Engineer: The target is ribosomal-protein-alanine N-acetyltransferase from Candidatus Glassbacteria: MPPKESRQRRKLKVKVVPLAMEHLDAVMEIEQEAFTTPWLRDSFVKLLENPATINFVALNAGRVVGYSCTWFVIDSAELGNIAVSSACQGQGVGRCLMDITMRACRRQNVESLFLEVRSSNSRAVELYEHYGFSSIGLRPGYYSDPREDALIMKLKL

The starting minibinder is: MERELIAIFRREYKGRIYIIEIYREGNLYIVIVKLEGEEKPLDEFTQNSADVDRFIKFLDRYDDNFERIR

A model of the two together, with the target as the first chain:
Amino acid sequence: MPPKESRQRRKLKVKVVPLAMEHLDAVMEIEQEAFTTPWLRDSFVKLLENPATINFVALNAGRVVGYSCTWFVIDSAELGNIAVSSACQGQGVGRCLMDITMRACRRQNVESLFLEVRSSNSRAVELYEHYGFSSIGLRPGYYSDPREDALIMKLKL
Amino acid sequence: MERELIAIFRREYKGRIYIIEIYREGNLYIVIVKLEGEEKPLDEFTQNSADVDRFIKFLDRYDDNFERIR
Repeated sequence: MPPKESRQRRKLKVKVVPLAMEHLDAVMEIEQEAFTTPWLRDSFVKLLENPATINFVALNAGRVVGYSCTWFVIDSAELGNIAVSSACQGQGVGRCLMDITMRACRRQNVESLFLEVRSSNSRAVELYEHYGFSSIGLRPGYYSDPREDALIMKLKL
Repeated sequence: MERELIAIFRREYKGRIYIIEIYREGNLYIVIVKLEGEEKPLDEFTQNSADVDRFIKFLDRYDDNFERIR
């Protein structure tokens, strides 16, 4: 009996809209699920009050399934947070969030987009390299729980 | 509570010189972006002070786009 063929997960249909106060409860649920050291709710509230940020949620049938938070200064931006609900991972949500974030950055005349990622997260690194990011440095011991270096990656837009 | 200046960055971009001042005030940090020589800020915003080191590292990165002057 031949091995079962690997099946690509079907892409989830999502609508990407600006992150707003009404989404924060769901965002916090995903944040606490996704990270061992999650952002505080107040950090998200402050981002929504900050005109130098670009923040999105991905909605599936009206439910938040992912989000991204980006801030920019002049010609540079950092993708400070991106997460997808564990139930919806591998279905193109992260790509949708990245695509719209990059378009928003280009619209703001951002020339460079930066991010930090756990050095062991080879799937995320491969995804970012697919978008044209390259590693430009390393922050030793940047992450906790577990302690781990961060790769700093840059995309020229 | 008085604001504590913790960093100043300078960025020349498209013929303009930008000054980014970063202050700590209690549990918040305040970022002021202005043109050199002008008092009126272009932007002023606050963030949780737990995030200030990340924001400073974002400005003080390897490619030297922003020059730290304080």

Analyst: All structures and binding changes here come from computed predictions of each variant's interface, not from measurements.

Engineer: What does the first round, R54->N + D63->G on the binder, do?

Analyst: It is predicted to impair binding, so the starting design remains our template. Binder R54, on the helix, lies against target W39 and W71, while loop residue D63 touches target F114 and forms a salt bridge with K154. The variant cannot be placed reliably. Both replacements remove charge and reach, so either could be responsible.

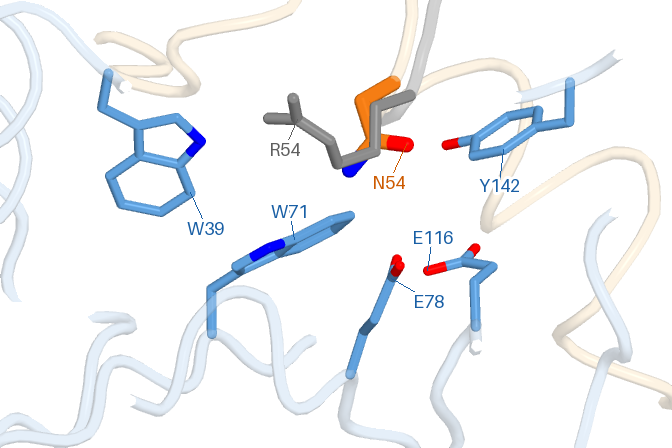
Binder R54->N is shown with the old side chain gray, the new one orange, and target W39, W71, E78, E116 and Y142 blue. Throughout, dashed lines are the polar contacts of just the one model drawn; some don't hold up in repeat predictions, and the text doesn't count them.

Engineer: How about K14->E + R54->K?

Analyst: The pair is predicted to be tolerated, without a gain, and is not kept. The loop glutamate puts a like charge near target E111. Lysine 54 only grazes target W39 and Y142, where arginine rested on two tryptophans. Retaining a long, positive side chain may soften that loss.

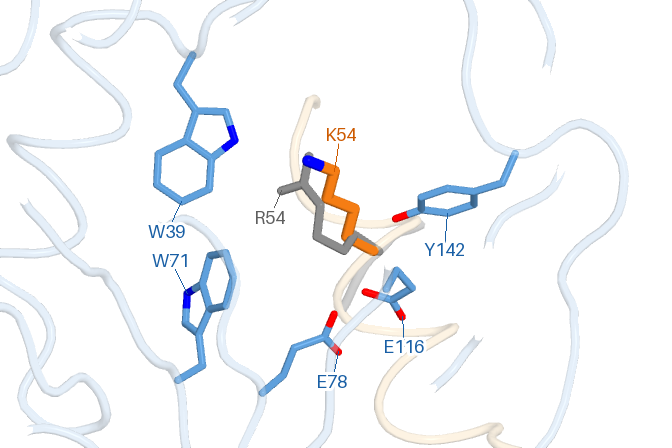
Binder R54->K appears with target W39, W71, E78, E116 and Y142.

Engineer: And F9->Y + R61->K?

Analyst: The calculation disfavors it, and the template stands. Binder F9, on the first strand, has no lasting target contact, while loop residue R61 leans on target F114. Lysine lacks arginine's flat end, which suits an aromatic neighbor, but without a dependable pose the cause stays open.

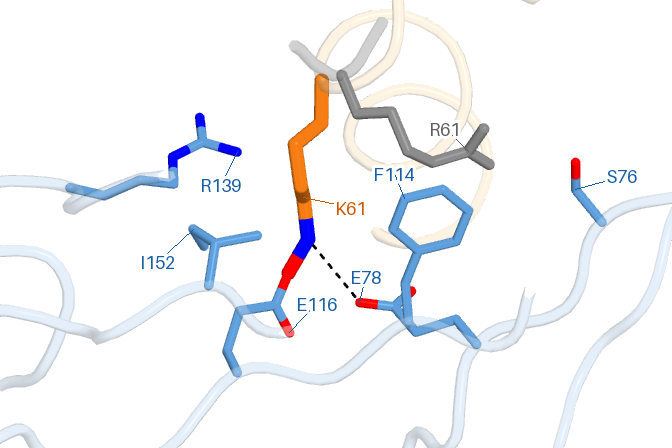
Binder R61->K is drawn near target E78, F114, E116 and R139.

Engineer: What comes of F45->W + D51->K?

Analyst: It is computed to be neutral, so neither is adopted. On the binder's fourth strand, tryptophan covers target N50 and A52 just as phenylalanine does. On the helix, D51 only brushes target S43, whereas lysine lies along W39, S43 and W71. Binder K57 stops packing against target R139, which may offset that gain.

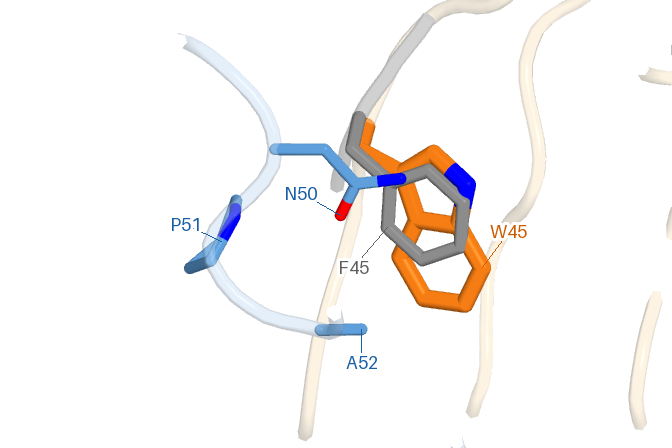
Binder F45->W sits beside target N50, P51 and A52.

Engineer: What about Y13->H + F66->Q?

Analyst: That is predicted to be severely damaging and is dropped. Binder Y13, on the first strand, rests against target I74, D75 and E111, hydrogen bonding to E111. Loop residue F66 covers target V73 and S76. No reliable pose emerges; smaller, more polar side chains may cover this partly hydrophobic surface poorly.

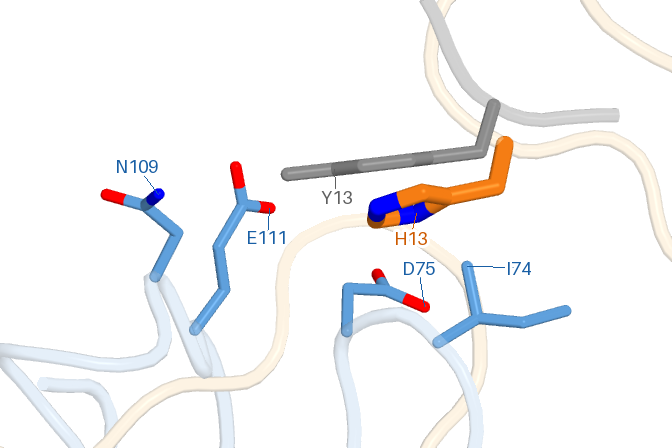
Binder Y13->H, with the variant laid onto the earlier pose, appears near target I74, D75, N109 and E111.

Engineer: How does Y18->R + Y62->F fare?

Analyst: It is strongly disfavored by the calculation, leaving the template unchanged. Binder Y18, on the second strand, contacts target I74. Loop residue Y62 meets target G137 and I152 and hydrogen bonds to the L138 backbone. The variant's placement is uncertain, but a charge beside isoleucine and the missing hydroxyl are both plausible costs.

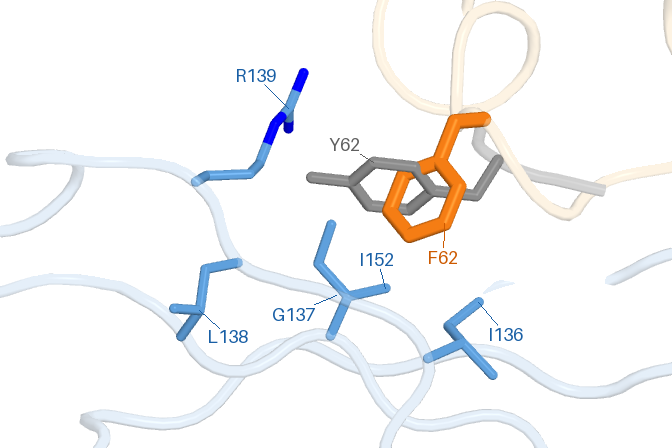
Binder Y62->F is shown with target G137, L138 and I152.

Engineer: What does D43->Q do alone?

Analyst: It is predicted to improve binding and becomes the template. On the fourth strand, aspartate makes no persistent contact, while glutamine just reaches target A52. Binder K57 also gains packing against target Y142. Removing a negative charge may help, though such small contact changes explain little.

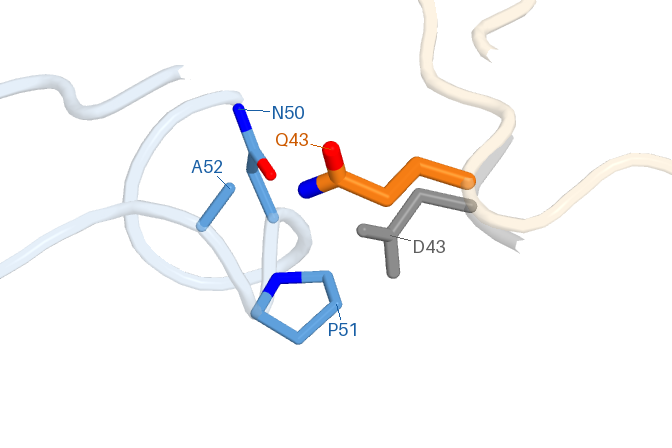
Binder D43->Q is drawn with target N50, P51 and A52.

Engineer: From there, what about Q43->R + F66->M?

Analyst: The combination is computed to be unfavorable and is set aside. Arginine trades the light touch on target A52 for packing on F72, while methionine loses the phenylalanine's contacts with target V73 and S76. A new salt bridge from binder K14 to target E111 apparently does not compensate.

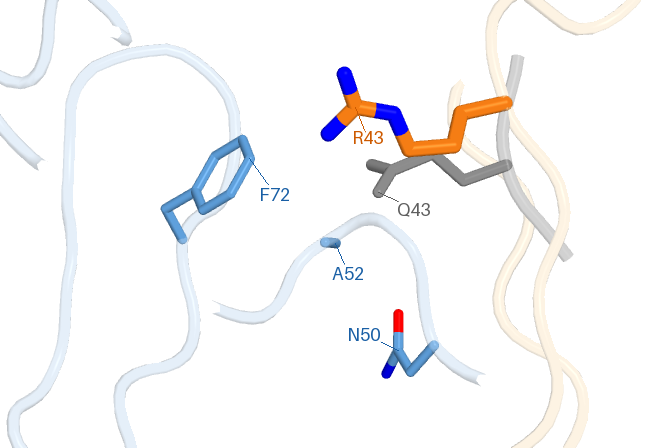
Binder Q43->R appears beside target N50, A52 and F72.

Engineer: And F66->M by itself?

Analyst: This is predicted to be tolerated, with no advantage, so the template keeps F66. The contacts with target V73 and S76 vanish again, and the same salt bridge appears. That points to binder R43, alone or in combination, as the previous round's liability, and suggests the ring at 66 is dispensable.

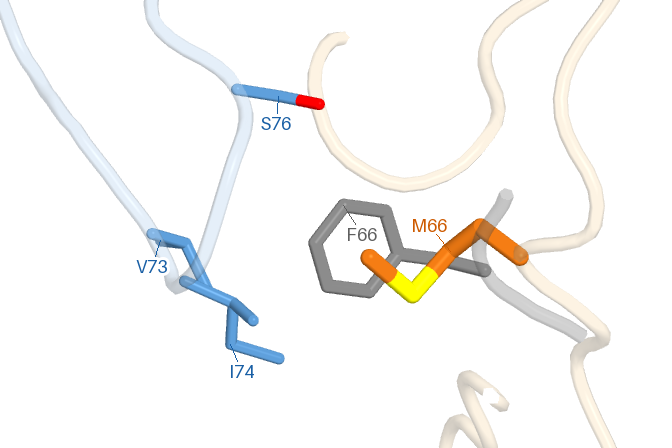
Binder F66->M is shown near target V73, I74 and S76.

Engineer: What happens with D63->R + F66->E?

Analyst: It is predicted to be damaging, and neither is kept. Neither new loop residue holds a target contact, so the binder gives up their packing and the salt bridge to target K154. Reversing the charge that faces this lysine is a plausible cause, although glutamate at 66 may contribute.

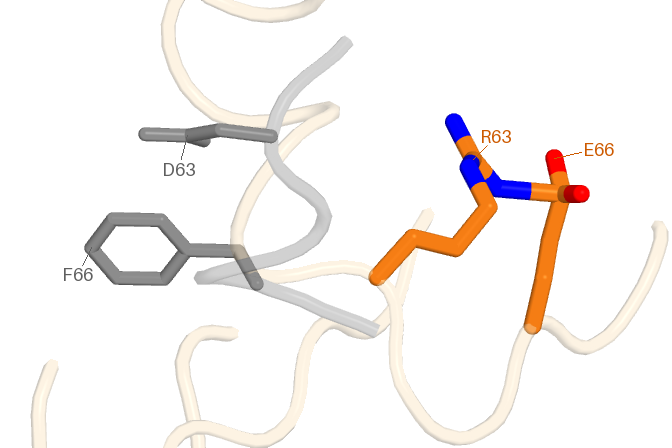
Binder D63->R + F66->E is shown with the old binder laid onto the new pose and no target residue close enough to draw.

Engineer: How about R11->K + R61->N?

Analyst: The calculation favors this pair, and both enter the template. On the first strand, lysine preserves the salt bridge to target D75 but loses packing on I74. Asparagine only skims target F114 and R139, where arginine lay against F114. The contacts get thinner, so they do not explain the gain.

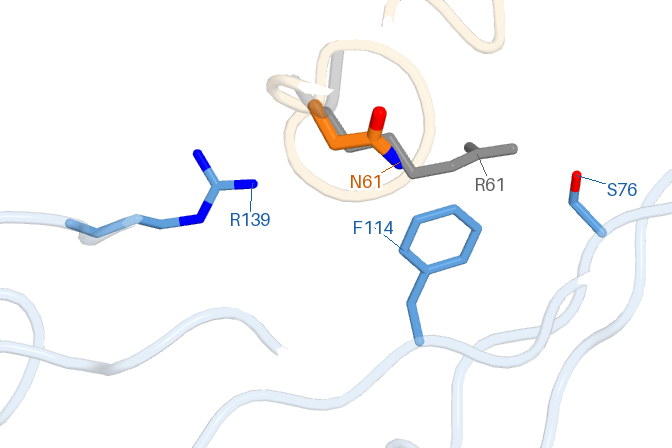
Binder R61->N is drawn with target S76, F114 and R139.

Engineer: What does Y13->G + D63->F give?

Analyst: It is predicted to impair binding, so the template holds. Glycine loses all of the tyrosine's contacts with target I74, D75 and E111, and generally suits a strand poorly. Phenylalanine spreads over target W71, S76, A77, E78 and F114 but cannot pair with K154. The new packing seems insufficient to repay those losses.

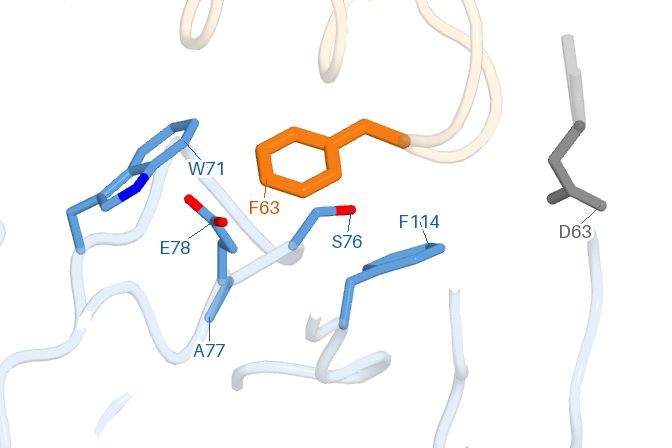
Binder D63->F, with the old binder laid onto the new pose, appears among target W71, S76, A77, E78 and F114.

Engineer: And Q47->W + A50->Q?

Analyst: That round is predicted to be advantageous, and both carry forward. On the fourth strand, Q47 hardly reaches target K46, whereas tryptophan settles against L47 and W71. On the helix, glutamine reaches target L40, where alanine had no regular partner. Covering more hydrophobic surface probably helps, though the credit cannot be divided.

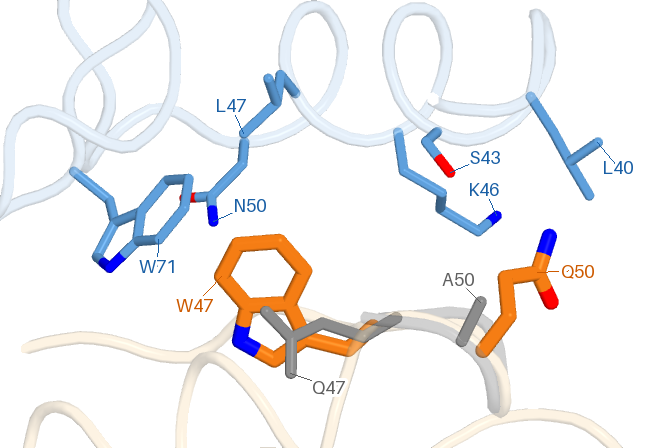
Binder Q47->W + A50->Q is shown with target L40, K46, L47 and W71.

Engineer: What about Y13->F + Q50->K + F55->V?

Analyst: The trio is computed to be highly unfavorable and is discarded. Phenylalanine 13 keeps the tyrosine's packing but lacks its hydrogen bond to target E111. Lysine 50 lets go of target L40. On the helix, valine 55 still touches target W71 but no longer V73. Each replacement removes something, and the losses may add up.

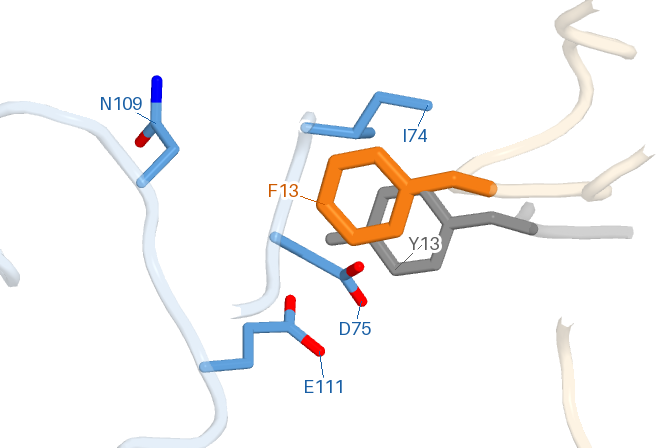
Binder Y13->F sits beside target I74, D75, N109 and E111.

Engineer: How does F58->V + Y62->Q turn out?

Analyst: It is predicted to impair binding greatly, and the template stays. Binder F58, on the helix, spans target W71, V73, S76, A77 and E78; valine reaches only W71 and E78. Glutamine 62 holds none of the tyrosine's contacts with target G137, L138 and I152. A small, branched valine probably fills the ring's space poorly, but its effect is not isolated.

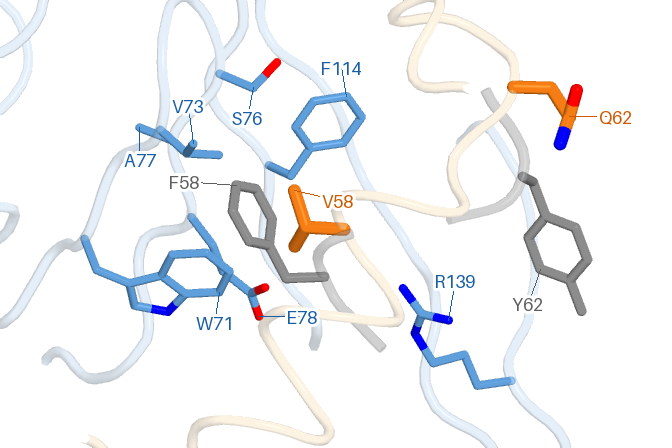
Binder F58->V + Y62->Q appears with target W71, V73, S76, A77 and E78.

Engineer: What about T46->D + D51->L + Y62->Q?

Analyst: This set is computed to be favorable and becomes the template. On the fourth strand, aspartate turns a glancing contact with target K46 into a salt bridge. Leucine 51 gives up a hydrogen bond to target S43 but nestles against W39, S43 and L47, a largely hydrophobic patch. Glutamine 62 now touches target G137 and I152 and bonds to the L138 backbone, as tyrosine did. That suggests the previous round's loss depended on valine 58, without showing that glutamine itself helps.

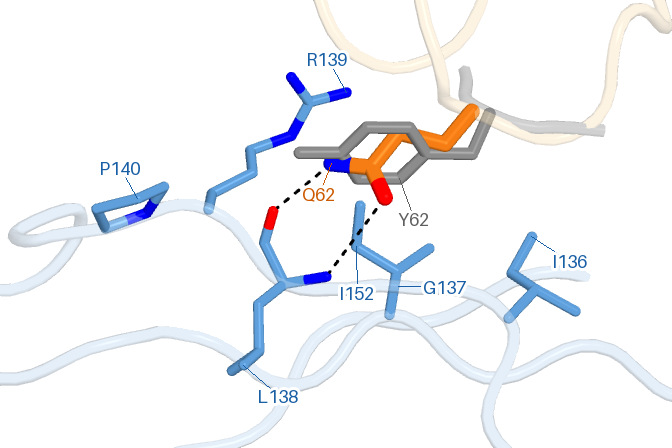
Binder Y62->Q is drawn near target G137, L138 and I152.

Engineer: And K57->R?

Analyst: It is predicted to leave binding about unchanged, so lysine stays. Either helix residue lies against target R139 and Y142 and makes a backbone hydrogen bond to R139. Arginine adds a hydrogen bond to target Y142 but brings its charge close to R139, and binder R54 loses a salt bridge to target E116. These effects may cancel.

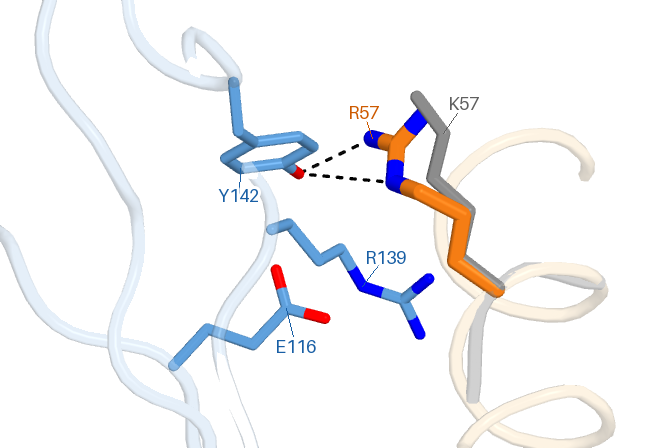
Binder K57->R is shown with target E116, R139 and Y142.

Engineer: Which design is best overall?

Analyst: The template from round sixteen, which is predicted to bind far better than the start, with a confidently modelled interface. It carries R11->K + D43->Q + T46->D + Q47->W + A50->Q + D51->L + R61->N + Y62->Q.

Its sequence is: MERELIAIFRKEYKGRIYIIEIYREGNLYIVIVKLEGEEKPLQEFDWNSQLVDRFIKFLDNQDDNFERIR

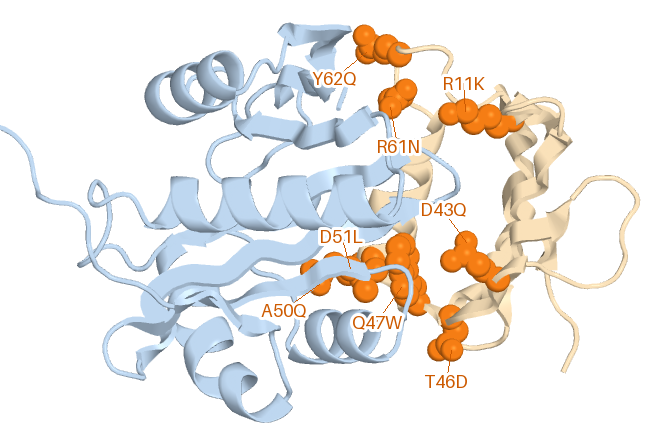
The whole final complex has the target pale blue, the binder pale orange, and side chains that differ from the start as orange spheres.

Engineer: What does this target want from a binder?

Analyst: The predictions favor broad hydrophobic cover of target W39, L47, W71 and V73, supplied by binder W47, L51, F55 and F58. Beside that, they favor binder Y13 and Y18 against target I74, with Y13 hydrogen bonding to target E111.

Around this core, the favored design pairs charges: binder K11 with target D75, binder D46 with target K46, binder R54 with target E116, and binder D63 with target K154. Binder position 62 suits a hydrogen bond donor, tyrosine or glutamine, facing the target's L138 backbone, and binder Q50 bonds to the backbone of target P38 and L40.

The calculation disfavors variants that shrink binder F55 or F58, replace Y13, put arginine at 18 or 43, or remove the acid at 63. Those replacements all came with others, so each warning is an inference. Extra contacts alone, as with binder K51 or R57, do not guarantee a predicted gain.